# Side-chain swaps in a minibinder for the HscB J domain

The target is the J domain of the co-chaperone protein HscB homolog from *Psychromonas ingrahamii*.

Target sequence: NYFDLFSLPVIFPIDQTRLSETYRELQKQYHPDKFVMQNDSERLRAMQKSTEINDAYQTLKNSCLRAQYLLLL

Starting binder: SREEQRKLRELTRGFLEKVFAADGKPGFAESVVSLFEDLLQSRYDAGVINEKVLNDSLAMLKEEYPKFTTTDVTSAFTFVTVLFRHMARGIRNQ

Structure prediction before any mutation:
């Protein structure tokens, strides 16, 4: 789930500092520029992971979106 | 069904948006109760829940409300979760 991506507990209160720091680290790790020399399959996987990380961040940083996500788990 | 799951997601979003809009205002606890009662009535009127699910959910609301702190969204989240999941279980079981 989205919390697992950021190594955060699955609860409503969230450490926003830890969330943003982890987000930046994951973005550096999976940014498409890191995979320019890889094959097409690896680049696609990296792009898909980067998109997932961004979607998860946008969901978890917003209290209402985070609440919605938690209620439907 | 896929349509029922989509409707549940829409209801969750609508309900929570209203709860968050009430956050920080006087009478937040009463607002959460009223919003959940309105949700239940709306789902009953639409034929999504039957009379048993409606009445059981209202009884559960009355029983659970005094057990929780409901001063803001963070403190009320457990209460909101209990209410919503009770309703969702009722829908699945009817």
């Amino acid at each position: 789930n989205y919390f697992d991506l950021f190594s955060l507990p699955v609860i409503f209160p969230i450490d926003q500092t830890r969330l943003s720091e982890t987000y930046r680290e994951l973005q550096k790790q999976y940014h498409p520029d890191k995979f320019v020399m890889q094959n097409d399959s690896e680049r696609l996987r990296a792009m898909q992971k980067s998109t997932e990380i961004n979607d998860a961040y946008q969901t978890l940083k917003n209290s209402c979106l985070r609440a919605q996500y938690l209620l439907l788990l | 069904s896929r349509e029922e799951q989509r409707k549940l997601r829409e209801l969750t979003r609508g309900f929570l948006e209203k709860v968050f809009a009430a956050d920080g205002k006087p009478g937040f606890a009463e607002s959460v109760v009223s919003l959940f009662e309105d949700l239940l009535q709306s789902r009953y009127d639409a034929g999504v829940i039957n009379e048993k699910v409606l009445n059981d959910s209202l009884a559960m609301l009355k029983e659970e409300y005094p057990k929780f702190t409901t001063t803001d969204v963070t403190s009320a989240f457990t209460f909101v979760t209990v209410l919503f999941r009770h309703m969702a279980r009722g829908i699945r079981n009817q």

All structures and binding outcomes here come from computed models, not from measurements.

## Trial 1

The starting binder is the first template, the design each variant is built from and compared with. Given Leu8Tyr, Phe77Tyr, Phe84Ser and Arg85Lys, it is predicted to bind much more weakly. The binder's Phe77 normally sits against the target's Phe12, Ala67, Leu70 and Leu71, and its Phe84 also covers Leu71. Hydroxyl groups may suit this greasy patch poorly, though the variant cannot be placed reliably.

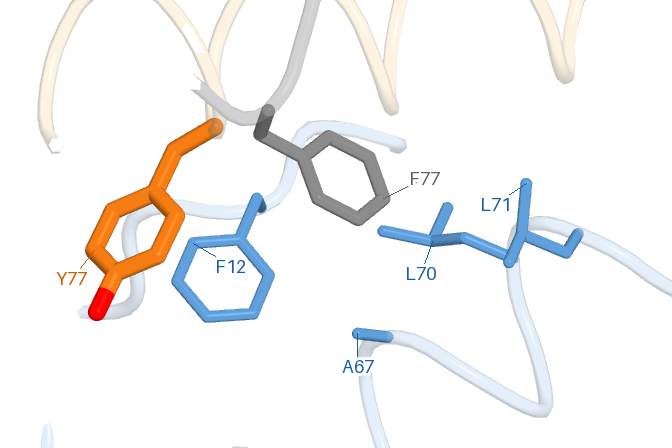
Phe77Tyr, with the old side chain in gray, the new in orange, and target Phe12, Ala67, Leu70 and Leu71 in blue. Throughout, dashed lines are the polar contacts of just the one model drawn; the text goes by what most predictions agree on, which may be fewer bonds.

## Trial 2

Glu17Phe, Phe77Val, Val80Phe and Phe84Trp together weaken predicted binding sharply, leaving no trustworthy complex. Binder positions 77, 80 and 84 all meet target Leu71 in the template. Shrinking one while enlarging the other two could spoil their shared fit, even though all remain hydrophobic.

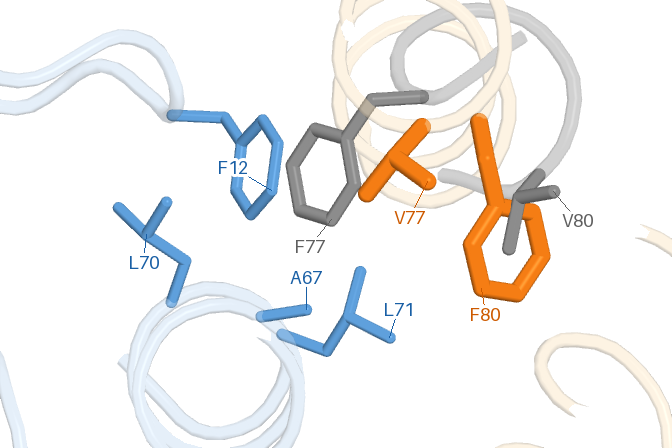
Phe77Val and Val80Phe beside target Phe12, Ala67, Leu70 and Leu71.

## Trial 3

With Arg9Lys, Arg13Val, Leu16Lys and Phe20Tyr in helix 1, the binder is predicted to bind far more weakly. Its original Leu16 lies against target Ala67, Gln68 and Leu71, and its Phe20 against Phe12, Ser63, Cys64 and Ala67. The new arrangement is uncertain, but burying a charge and a hydroxyl here is probably costly.

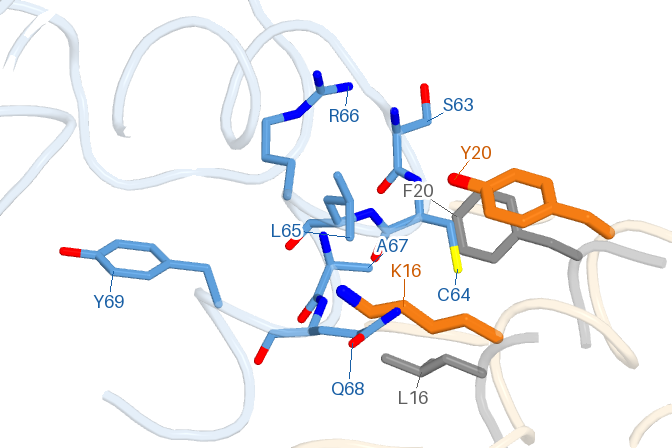
Phe20Tyr and Leu16Lys overlaid on the template's pose, along target Ser63 through Tyr69.

## Trial 4

The pair Leu16Glu and Phe20Val also gives much weaker predicted binding, with no dependable pose. Glutamate brings a negative charge toward target Ala67 and Leu71, while valine likely cannot span the surface the ring covers. Either could be responsible.

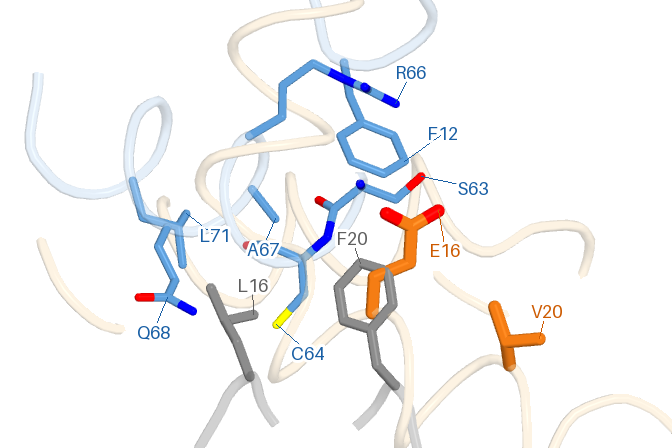
Leu16Glu and Phe20Val on the template's pose, near target Phe12, Cys64, Ala67, Gln68 and Leu71.

## Trial 5

Val73Leu, alone in helix 4, is predicted to make the design bind far more weakly. The binder's valine rests on target Phe12. Leucine is only one carbon larger and just as nonpolar, and without a reliable model of the variant, the contacts do not explain the drop.

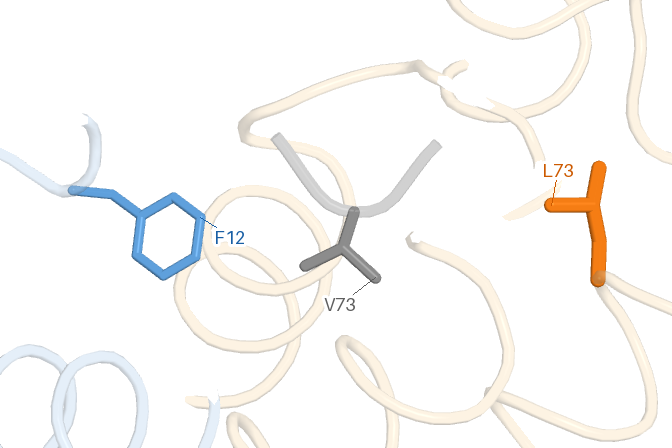
Val73Leu superimposed on the template's pose beside target Phe12.

## Trial 6

Predicted binding falls steeply with Arg9Leu and Thr74Ile. In the template, binder Arg9 leans on target Leu72, and Thr74 grazes target Phe12 and Pro13. Arginine can pack with its long stem while keeping its charged tip in water, and leucine may lack that reach. The variant's placement is unresolved, so neither swap can be singled out.

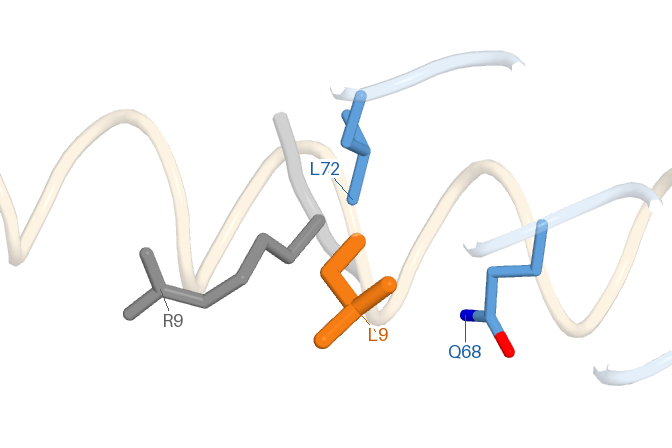
Arg9Leu next to target Gln68 and Leu72.

## Trial 7

A variant carrying Leu8Ile, Arg13Asp, Leu16Asp and Phe77Tyr is predicted to bind much more weakly. No convincing complex emerges. Aspartate at binder position 16 would have to shed water to approach target Ala67 and Leu71, a plausible penalty, although the charged replacements tried there all come with other swaps.

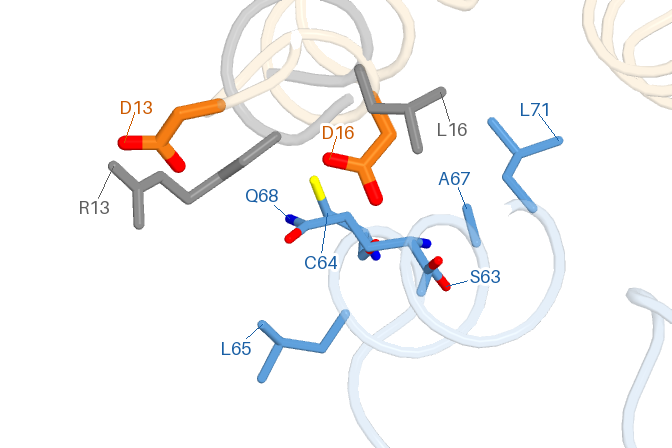
Leu16Asp and Arg13Asp laid over the template's pose, facing target Cys64, Leu65, Ala67, Gln68 and Leu71.

## Trial 8

Combining Leu8Phe, Phe20Leu, Thr74Phe and Phe77Leu makes modelled binding far weaker and the pose doubtful. The binder gains two rings at the margins and loses the two that contact target Phe12 and Ala67. Where the aromatic groups sit seems to matter more than how many there are.

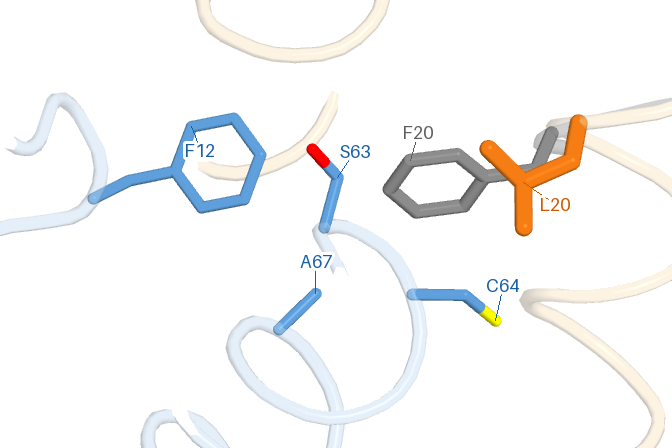
Phe20Leu overlaid on the template's pose, with target Phe12, Ser63, Cys64 and Ala67.

## Trial 9

With Val80Leu and Ala88Leu, the design is predicted to bind more tightly, and it becomes the template. Binder Leu88 just reaches target Leu71 and Leu72, where alanine makes no lasting contact, while Leu80 touches Leu71 less than valine does. Elsewhere, binder Arg13 settles against target Leu65, and Arg9 loses its packing with Leu72. Extending the nonpolar face of helix 4 may help, but the two swaps are not tested separately.

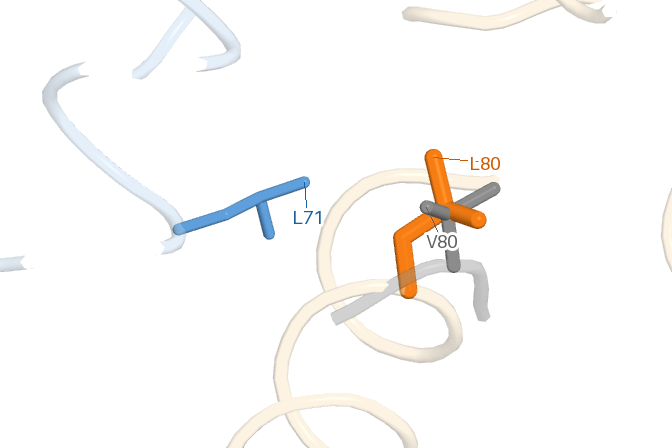
Val80Leu beside target Leu71.

## Trial 10

Arg9Tyr and Phe84Ile yield a binder predicted to bind far more weakly. The template has a backbone hydrogen bond between its Arg9 and target Gln68, and its Phe84 lies on target Leu71. A stiff ring at 9 and a smaller, branched residue at 84 might disturb both, though the new contacts cannot be modelled with confidence.

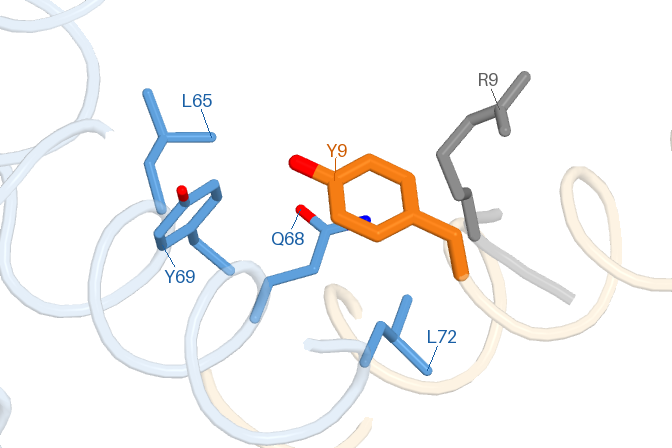
Arg9Tyr placed on the template's pose, near target Leu65, Gln68, Tyr69 and Leu72.

## Trial 11

The single swap Leu16Val tightens predicted binding and is carried forward. Valine keeps target Ala67 and Gln68, adds Cys64 and lets go of Leu71, which binder Thr12 and Phe15 now engage. Binder Arg9 trades its hydrogen bond for packing against target Leu72, while Arg13 and Phe20 ease away from target Leu65 and Ala67, respectively. A shorter nonpolar side chain apparently lets helix 1 settle differently.

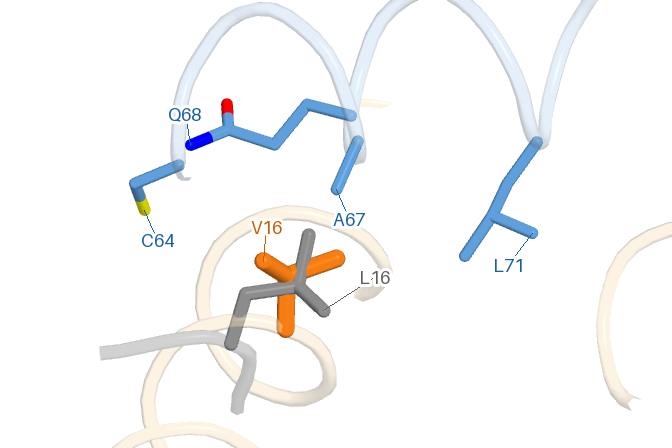
Leu16Val among target Cys64, Ala67, Gln68 and Leu71.

## Trial 12

Phe36Tyr, Tyr65Lys, Val73Leu and Thr81Ala leave predicted binding about the same, so the template stays. Binder positions 36 and 65 make no lasting target contact, and 81 is marginal. The new leucine meets target Phe12 more fully, but binder Arg9 and Thr12 lose their hold on target Leu72 and Leu71, perhaps cancelling the gain.

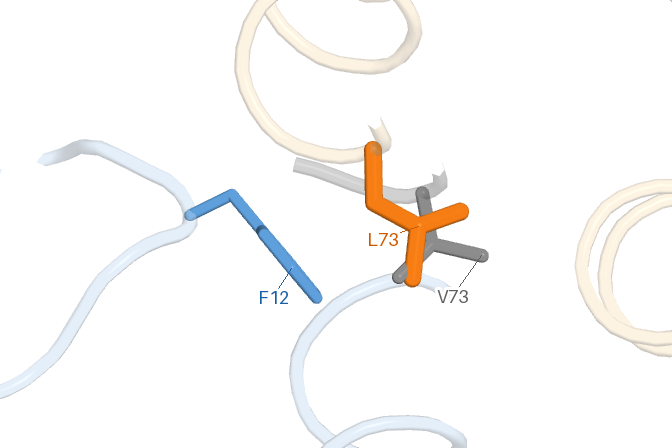
Val73Leu next to target Phe12.

## Trial 13

On its own, Val73Leu is now predicted to bind about as tightly as the template, and it is not kept. Leucine again presses on target Phe12, and binder Phe20 regains target Ala67 as Thr12 slips off Leu71. The contrast with trial 5 suggests that the intervening swaps at binder positions 16, 80 and 88 change what this site tolerates.

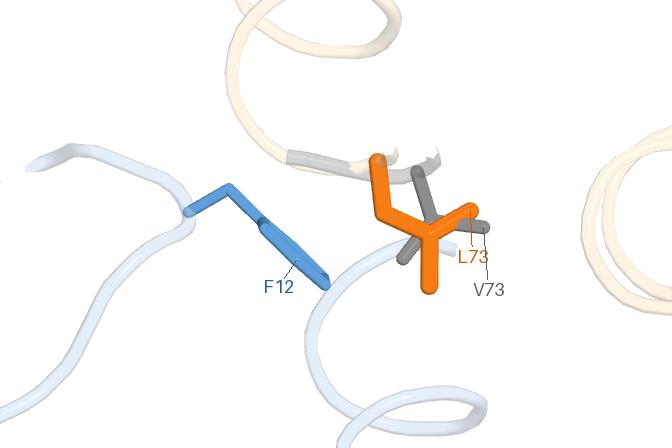
Target Phe12 with the binder's Val73Leu swap.

## Trial 14

Much weaker binding is predicted for Phe15Tyr, Phe20Val, Val73Ala and Leu80Val. The template's Phe15 contacts target Leu71, and its Phe20 covers Ser63 and Cys64. Adding a hydroxyl to the first while trimming three other side chains probably erodes the nonpolar fit, though there is no reliable pose to confirm it.

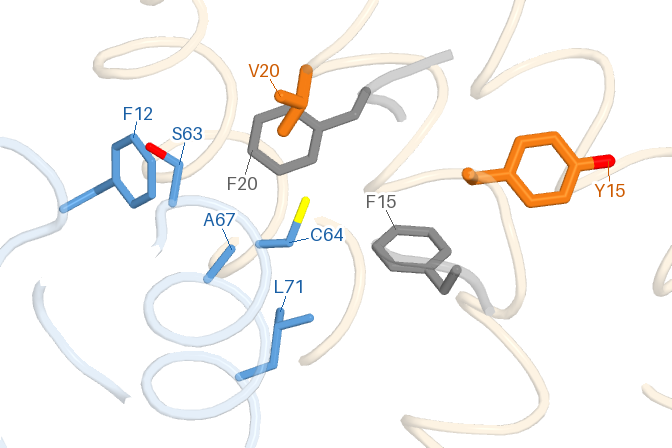
Phe20Val and Phe15Tyr with target Phe12, Ser63, Cys64, Ala67 and Leu71.

## Trial 15

Leu8Gln and Phe84Leu make little difference to predicted binding and are not adopted. Glutamine only brushes target Leu72, where the old leucine packs, but binder Leu84 still covers target Leu71. Other contacts reshuffle: binder Arg43 gains a hydrogen bond to the Leu71 backbone, for example, while Phe77 loses its packing there. Position 84 appears able to manage without a ring.

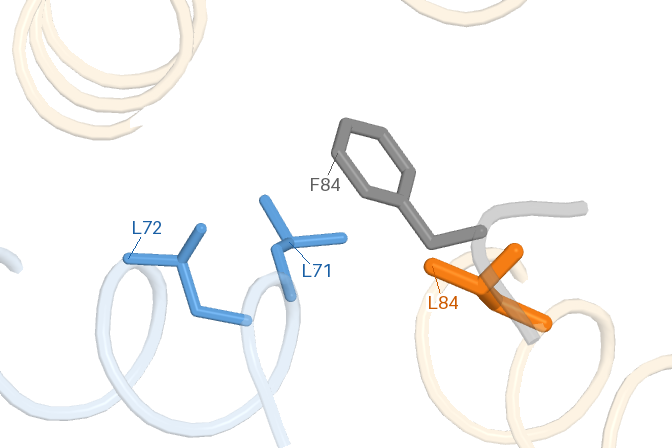
Phe84Leu beside target Leu71 and Leu72.

## Trial 16

After Val73Met and Phe84Pro, the design is predicted to bind far more weakly. Methionine skims target Phe12 much as valine does. Proline gives up target Leu71, and binder Arg9 and Leu88 lose their packing against Leu72. Proline is the likelier culprit, since it lacks the backbone hydrogen that helps hold a helix together.

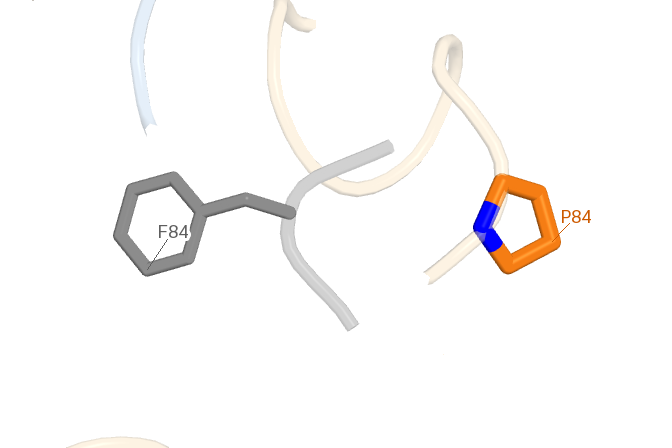
Phe84Pro, with the old binder laid onto the new pose and no target residue near enough to draw.

## Trial 17

Phe77Arg, Leu80Ile, Arg85Leu and Leu88Phe cause a large loss in predicted binding, and the complex becomes uncertain. Arginine puts a charge where the binder's ring joins target Phe12, Ala67 and Leu71, which is probably unfavorable. Extra bulk at binder position 88 could also crowd target Leu72.

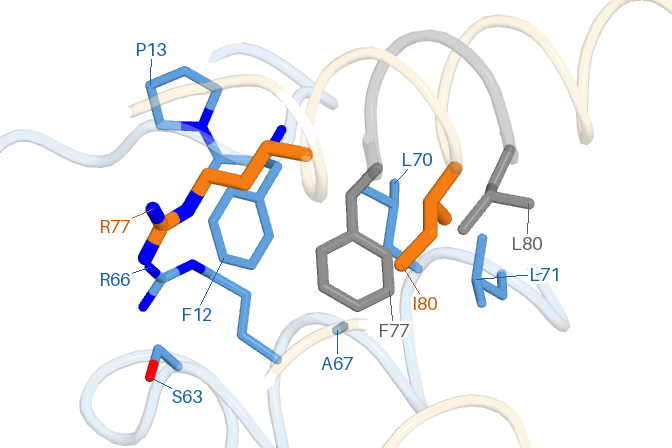
Phe77Arg and Leu80Ile on the template's pose, near target Phe12, Pro13, Ala67, Leu70 and Leu71.

## Trial 18

The variant with Arg43Leu, Met60Phe, Thr70Ile and Val73Leu is predicted to bind more tightly, and all four swaps are kept. Of these, only binder Leu73 steadily contacts the target, at Phe12. Binder Phe20 takes over target Ala67 from Val16, and Thr12 loses target Leu71. Since Val73Leu alone is neutral on this template, the other swaps likely contribute, perhaps by steadying the fold, but the contacts do not show how.

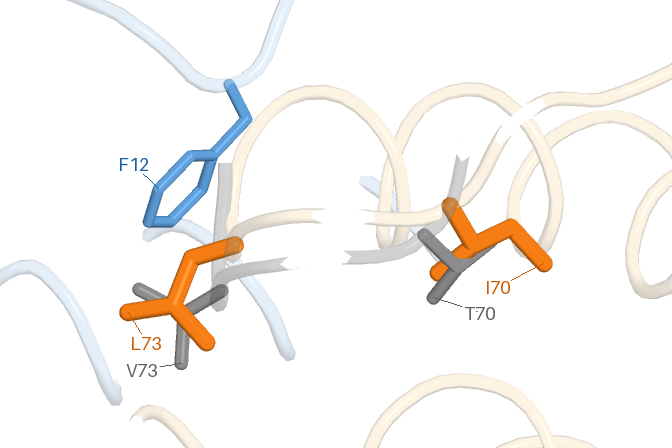
Val73Leu and Thr70Ile shown with target Phe12.

## The final design

The best design comes from trial 18 and is predicted to bind far more tightly than the start. It carries Leu16Val, Arg43Leu, Met60Phe, Thr70Ile, Val73Leu, Val80Leu and Ala88Leu.

Final binder: SREEQRKLRELTRGFVEKVFAADGKPGFAESVVSLFEDLLQSLYDAGVINEKVLNDSLAFLKEEYPKFTITDLTSAFTFLTVLFRHMLRGIRNQ

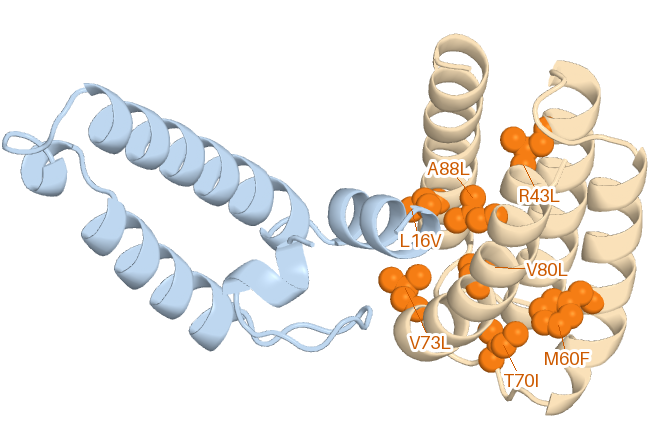
The final complex, with the target in pale blue, the binder in pale orange and side chains that differ from the start as orange spheres.

## What this target wants

The predictions favor a mostly nonpolar face built from binder helices 1 and 4. Phe20 and Phe77 cover target Phe12 and Ala67, while binder Leu73 and Thr74 meet the target's Phe12–Pro13 loop. Binder Phe15, Phe77 and Phe84 surround target Leu71, and Leu8, Arg9, Thr12 and Leu88 gather around target Leu72.

The models prefer compact valine at binder position 16, facing target Gln68, and the leucine pair at 80 and 88. Position 84 appears to need a sizeable hydrophobic residue, either phenylalanine or leucine, and leucine at 73 depends on the surrounding sequence.

They argue against charge at 16 or 77, proline in helix 4, and replacing the phenylalanine at 20 or 77, though each of these warnings rests on swaps made in combination.